Engineer: The target is an oligopeptidase A N-terminal domain-containing protein from Leptospira: MLPEFKTDDPEGTKNSILKKIKKIREELPILLGKKERTYDRVIRPLNDLVQEMQIEFTVLAHLNSVKNSEQIQALYTEVLPEITAFYSDLGQNEELNLVYQEILKNENDT

The starting binder is a nanobody: QVQLVESGGGLVQAGGSLRLSCAASGSISNAEFVGWYRQAPGKQRELVAAIVFRPGTDYADSVKGRFTLSRDNAKNTVYLQMNSLKPEDTAVYYCNVFRGGPYWGQGTQVTVSS

Here is the predicted structure of the unmutated complex.
Amino acid sequence: MLPEFKTDDPEGTKNSILKKIKKIREELPILLGKKERTYDRVIRPLNDLVQEMQIEFTVLAHLNSVKNSEQIQALYTEVLPEITAFYSDLGQNEELNLVYQEILKNENDT
Amino acid sequence: QVQLVESGGGLVQAGGSLRLSCAASGSISNAEFVGWYRQAPGKQRELVAAIVFRPGTDYADSVKGRFTLSRDNAKNTVYLQMNSLKPEDTAVYYCNVFRGGPYWGQGTQVTVSS
Repeated sequence: MLPEFKTDDPEGTKNSILKKIKKIREELPILLGKKERTYDRVIRPLNDLVQEMQIEFTVLAHLNSVKNSEQIQALYTEVLPEITAFYSDLGQNEELNLVYQEILKNENDT
Repeated sequence: QVQLVESGGGLVQAGGSLRLSCAASGSISNAEFVGWYRQAPGKQRELVAAIVFRPGTDYADSVKGRFTLSRDNAKNTVYLQMNSLKPEDTAVYYCNVFRGGPYWGQGTQVTVSS
């Protein structure tokens, strides 16, 4: 069963998404600072954290598409740029790119 | 695993149009993030346009209304339609896909002459 979502509290949903982004940003350098940077030590924990944020953003995006009130639209408009910036920062993170490239190289060689 | 190859760059006069393509070697239908970046000489790479979770399209203020990001999942291709081009749009344009991890193309040059 998925966690209960607060569909009647879109402001709370926005705040929760932003807190999850902040937590991921704080955790990423810790994950990348591990002595052995394997899939299970870096990528899997990162993806788990990102998935928690993705689930909540999907709820907000869905509410925006079906209710489309001025309040929900404003909240969606506030959150979307933060999600975009977050993924842009992940994509450009040099250490994360190196870890991911090494994992992909090993899969191709085996 | 996904390899990305950009194409469609070139020389165009101000006010003209170009359509950039980013061909992916595998499926991009489930990508969390699909975006185009550009980097002009002496400047940092900047995000130009992005699709986040299919319906969330975001554009840099400098290109809103002029650039349109789209994708064709059947062809595993991402497009950037660039209209009303200006000399300040001159840059190397890079395609980026995030699908459980980051993937980058090698870039395509766009040059806009006055």

How does it sit, numbering each chain sequentially rather than by an antibody scheme?

Analyst: All structures and outcomes here are computed predictions, so real binding may differ. The nanobody lies across a helical surface, with its Glu32, Phe33, Val52, Phe53 and Phe98 gathered around target Tyr87. Binder Tyr37 and Asp58 hydrogen-bond to target Ser88 and Thr84 respectively, while Pro102 in CDR3 rests against target Gly91, Asn97 and Tyr100.

Engineer: What does phenylalanine 33 to tryptophan do in CDR1?

Analyst: It is predicted to weaken binding greatly. Phenylalanine sits against target Thr84 and Tyr87, whereas the variant cannot be placed reliably. The larger ring may not fit there.

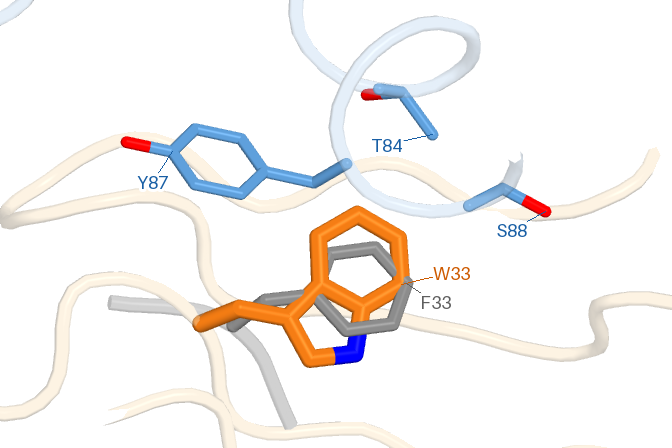
Phenylalanine 33 (gray) to tryptophan (orange), with target Thr84, Tyr87 and Ser88 in blue. Throughout, dashed lines are the polar contacts of just the one model drawn; the text follows the consensus of the predictions, so the two can differ.

Engineer: And phenylalanine 98 to tryptophan, in CDR3?

Analyst: That is predicted to strengthen binding. Tryptophan keeps the contacts with target Tyr87 and Leu90 and adds Leu46 and Leu96, probably covering more of this hydrophobic patch. This variant becomes the parent, the design on which further substitutions are made.

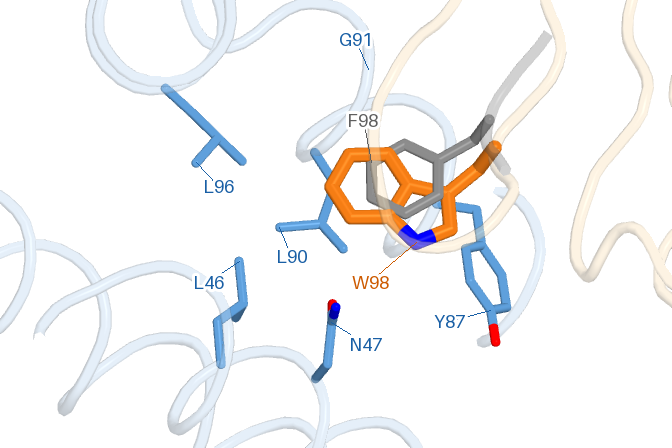
Phenylalanine 98 to tryptophan, with target Leu46, Tyr87, Leu90 and Leu96.

Engineer: What about tryptophan 98 to leucine?

Analyst: Predicted binding weakens, so tryptophan stays. Leucine retains only target Tyr87, losing all three target leucines. Binder Tyr103 also loses its hold on target Tyr100, while the backbone of binder Gly100 switches its hydrogen bond from target Asn47 to Tyr100.

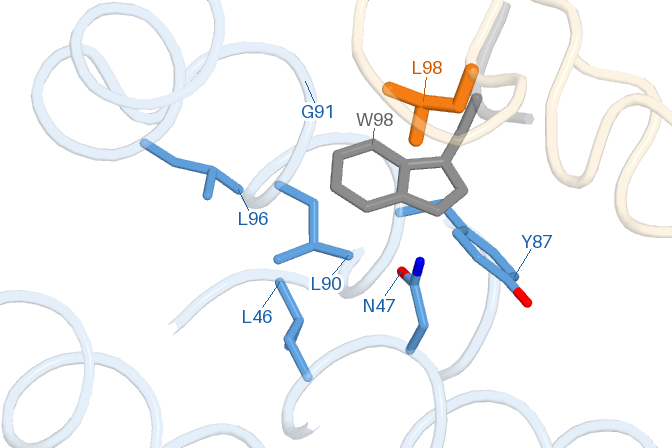
Tryptophan 98 to leucine, with target Leu46, Tyr87, Leu90 and Leu96.

Engineer: Take alanine 50 to proline, phenylalanine 53 to tyrosine and glycine 100 to asparagine together.

Analyst: The set is predicted to weaken binding and is dropped. Pro50 meets target Thr84 more fully, and Asn100 keeps the backbone bond to target Asn47. However, the pose shifts, and Tyr53 trades target Gln54, Phe57 and Tyr87 for Ala61. That trade may be costly, though its effect is not isolated.

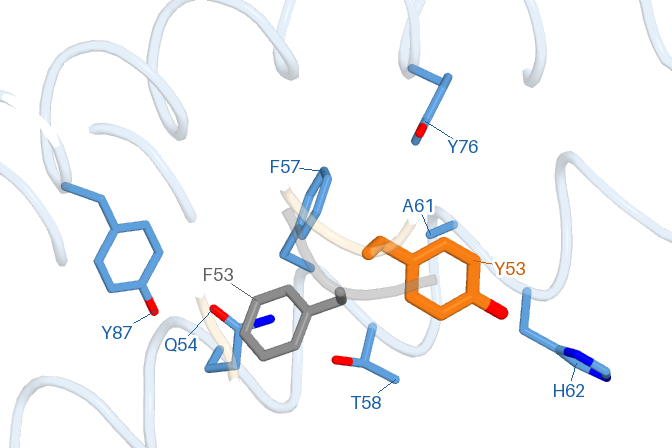
Phenylalanine 53 to tyrosine, with target Gln54, Phe57, Ala61 and Tyr87.

Engineer: How does proline 102 to alanine fare?

Analyst: On this parent it is predicted to weaken binding sharply. Alanine keeps target Tyr100 but loses Asn97. Distant contacts change too: binder Glu32 leaves target Tyr87, and binder Phe33 leaves target Thr84. Proline stays, its rigid ring perhaps supporting this particular arrangement.

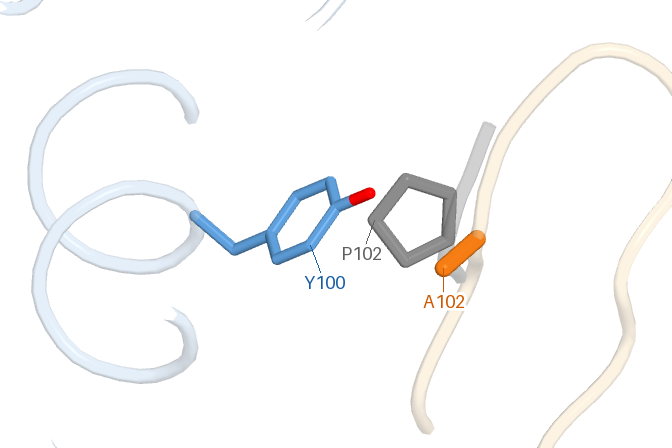
Proline 102 to alanine near target Tyr100, with the old binder laid onto the new pose.

Engineer: What of glutamate 32 to phenylalanine, phenylalanine 53 to tyrosine and glycine 101 to lysine?

Analyst: Predicted binding is about the same, so the parent stands. Position 32 expands from target Tyr87 onto Gln54, Phe57, Thr58 and Ile83. Tyr53 keeps target Phe57 but swaps Gln54 and Tyr87 for Thr58 and Ala61, and Lys101 forms a salt bridge with target Glu107. The pose shifts, and losses at binder Phe33 and Tyr37 may offset the gains.

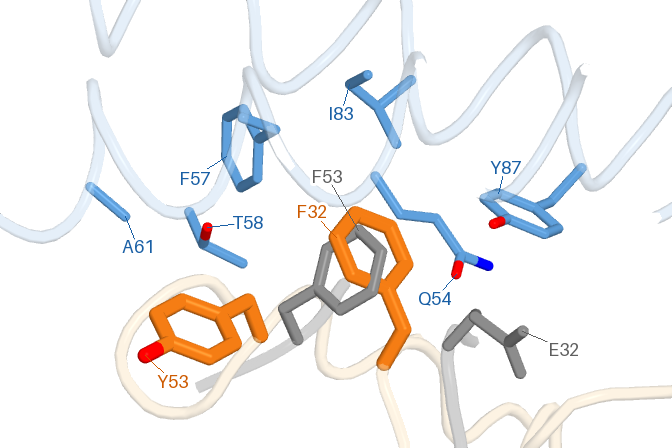
Glutamate 32 to phenylalanine and phenylalanine 53 to tyrosine, with target Gln54, Phe57, Thr58 and Tyr87.

Engineer: And phenylalanine 53 to isoleucine, proline 55 to phenylalanine and glycine 56 to tyrosine, all in CDR2?

Analyst: Together they are predicted to strengthen binding greatly, giving a new parent. Ile53 keeps target Gln54, Phe57 and Tyr87 and adds Ile83. Where glycine made a backbone hydrogen bond to target Tyr76, Tyr56 lies against target Phe57, Ala61, Tyr76 and Leu80. Phe55 finds no lasting contact. Fuller hydrophobic coverage is a plausible reason, but no single substitution can take the credit.

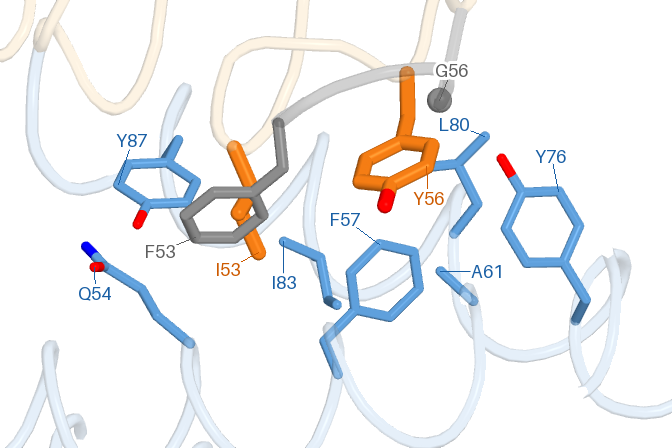
Phenylalanine 53 to isoleucine and glycine 56 to tyrosine, with target Phe57, Tyr76, Leu80 and Ile83.

Engineer: What follows from aspartate 58 to tryptophan, tryptophan 98 to phenylalanine and glycine 100 to proline?

Analyst: Weaker binding is predicted, and none is kept. Trp58 still touches target Thr84 but loses aspartate's hydrogen bond to it and the contact with target Leu80. Phe98 gives up target Leu46 and Leu96. Pro100 packs against target Ile43 and Asn47, apparently without compensating.

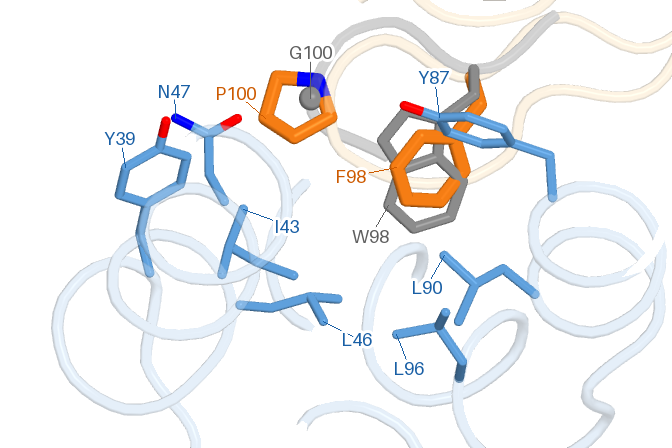
Tryptophan 98 to phenylalanine and glycine 100 to proline, with target Ile43, Leu46, Asn47 and Leu96.

Engineer: How about tyrosine 56 to glycine with tryptophan 98 to phenylalanine?

Analyst: This pair is predicted to weaken binding, leaving the parent in place. Gly56 only grazes target Tyr76 and Leu80, and Phe98 again misses target Leu46 and Leu96. Reduced packing at either site could be responsible.

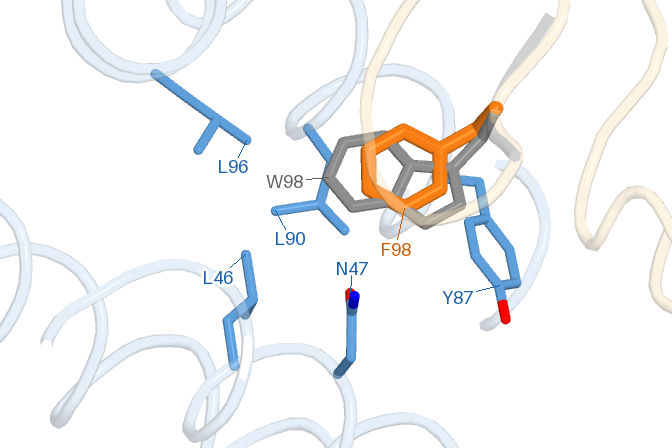
Tryptophan 98 to phenylalanine, with target Leu46, Tyr87, Leu90 and Leu96.

Engineer: What does proline 102 to alanine do on the current parent?

Analyst: It leaves predicted binding essentially unchanged and is not adopted. Alanine touches target Gly91 instead of Asn97 and Tyr100, while binder Trp98 picks up target Gly91 and Tyr100. The earlier penalty seems to depend on CDR2, the only difference between the two parents.

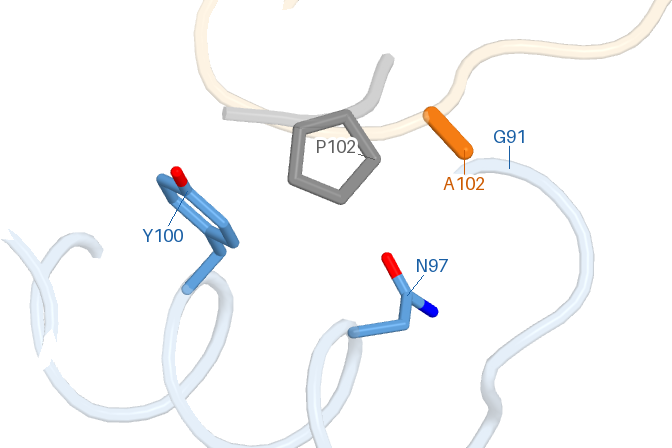
Proline 102 to alanine, with target Gly91, Asn97 and Tyr100.

Engineer: Consider glutamate 32 to aspartate, phenylalanine 33 to methionine and glycine 101 to leucine.

Analyst: They are predicted to weaken binding severely, so the parent holds. Leu101 gains target Tyr39, Ile43, Tyr100 and Ile103, and Asp32 hydrogen-bonds to target Gln54. But binder positions 32 and 53 lose target Tyr87, and Met33 loses target Thr84. New packing at the edge may not repay a disturbed centre.

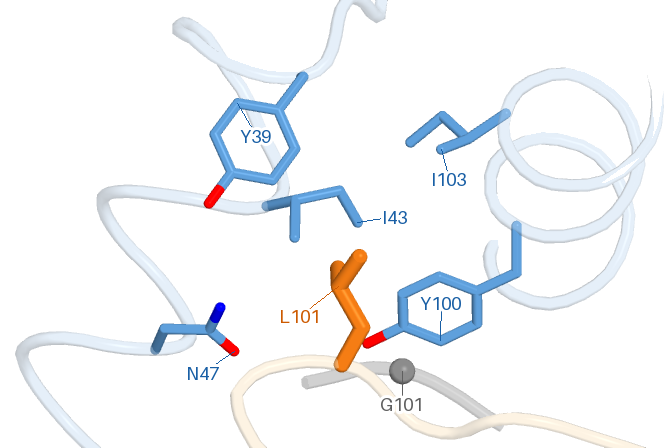
Glycine 101 to leucine, with target Tyr39, Ile43, Tyr100 and Ile103.

Engineer: And tryptophan 98 to leucine on this parent?

Analyst: Little change in binding is predicted, and tryptophan remains. Leucine holds target Tyr87 and Leu90 but not Leu46 or Leu96. Gains elsewhere, including a backbone hydrogen bond from binder Gly100 to target Tyr100, may balance that.

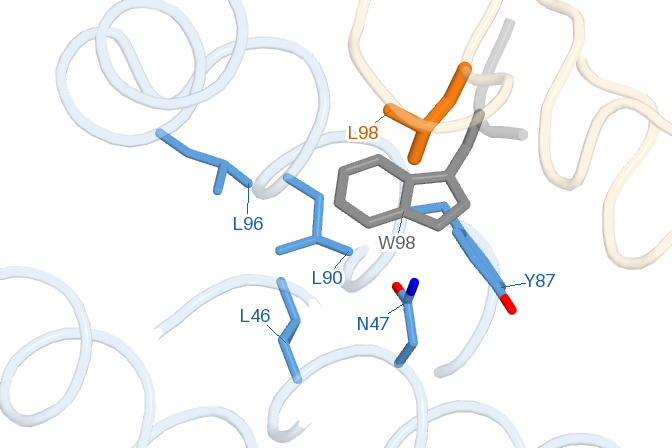
Tryptophan 98 to leucine, with target Leu46, Tyr87, Leu90 and Leu96.

Engineer: What about tryptophan 98 to leucine with proline 102 to alanine?

Analyst: The pair is predicted to strengthen binding, and both enter the parent. Leu98 contacts target Tyr87 and Gly91, giving up the three target leucines. Ala102 replaces proline's packing with a contact to target Gly91 and a backbone hydrogen bond to target Asn97. Since neither helps alone, the two smaller side chains may let CDR3 settle differently.

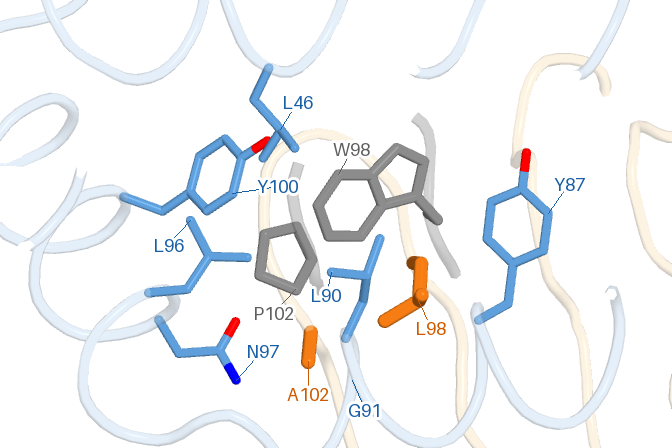
Tryptophan 98 to leucine and proline 102 to alanine, with target Tyr87, Gly91 and Asn97.

Engineer: How does isoleucine 53 to tyrosine fare?

Analyst: A large weakening of binding is predicted, so isoleucine stays. Tyrosine keeps only target Gln54, losing Phe57, Ile83 and Tyr87. Since phenylalanine could reach two of those, the added hydroxyl may suit this mostly nonpolar site poorly.

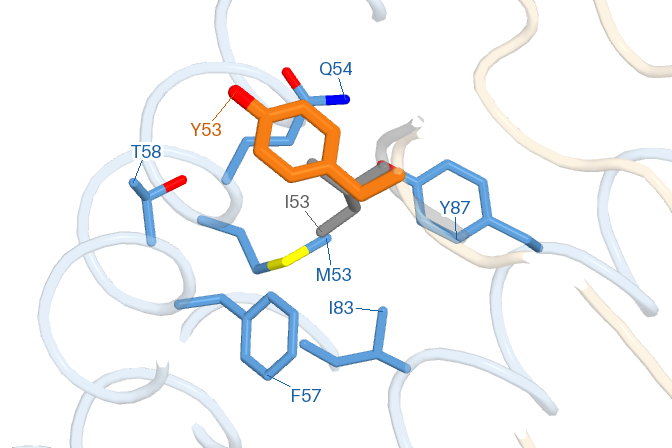
Isoleucine 53 to tyrosine, with target Gln54, Phe57, Ile83 and Tyr87.

Engineer: Take tyrosine 56 to valine, glycine 100 to tryptophan and tyrosine 103 to methionine.

Analyst: That variant is predicted to weaken binding and is set aside. Val56 touches target Leu80 instead of Phe57 and Ala61, Trp100 reaches target Leu104, and position 103 has no stable contact either way. Valine may be too short, though the other substitutions could contribute.

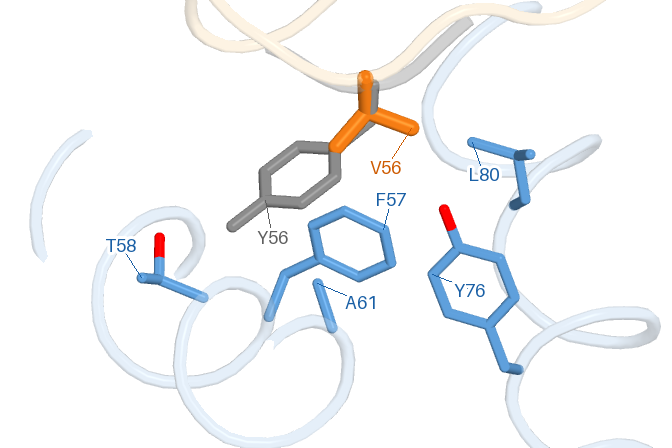
Tyrosine 56 to valine, with target Phe57, Ala61 and Leu80.

Engineer: And glutamate 32 to glutamine, phenylalanine 33 to valine and leucine 98 to proline?

Analyst: These are predicted to weaken binding greatly. All three parent residues touch target Tyr87, and Glu32 also hydrogen-bonds to target Gln54. The variant has no dependable pose, so contacts cannot show which substitution matters.

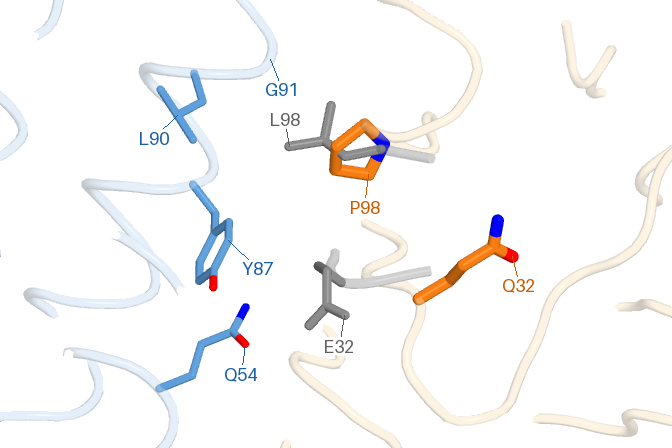
Leucine 98 to proline and glutamate 32 to glutamine, laid onto the parent's pose, with target Gln54, Tyr87 and Gly91.

Engineer: Which design is best overall?

Analyst: The one carrying Ile53, Phe55, Tyr56, Leu98 and Ala102, which has a confidently modelled interface and is predicted to bind far more strongly than the start: QVQLVESGGGLVQAGGSLRLSCAASGSISNAEFVGWYRQAPGKQRELVAAIVIRFYTDYADSVKGRFTLSRDNAKNTVYLQMNSLKPEDTAVYYCNVLRGGAYWGQGTQVTVSS

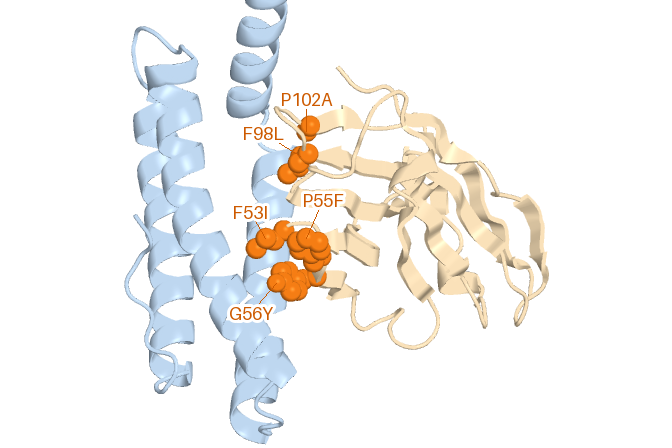
The final complex, with the target pale blue, the binder pale orange and side chains that differ from the start as orange spheres.

Engineer: What does this target want from a binder?

Analyst: The predictions favor mostly hydrophobic packing around target Tyr87, supplied by binder Phe33, Val52, Ile53 and Leu98, with an aromatic ring at binder position 56 over target Phe57 and Ala61. Polar binder residues Glu32, Tyr37 and Asp58 add hydrogen bonds to target Gln54, Ser88 and Thr84 respectively. In CDR3, tryptophan is favored over phenylalanine at 98, but with the revised CDR2, Leu98 paired with Ala102 does better still. The predictions argue against tryptophan at 33, tyrosine at 53, and trading contacts around target Tyr87 for new ones at the edge.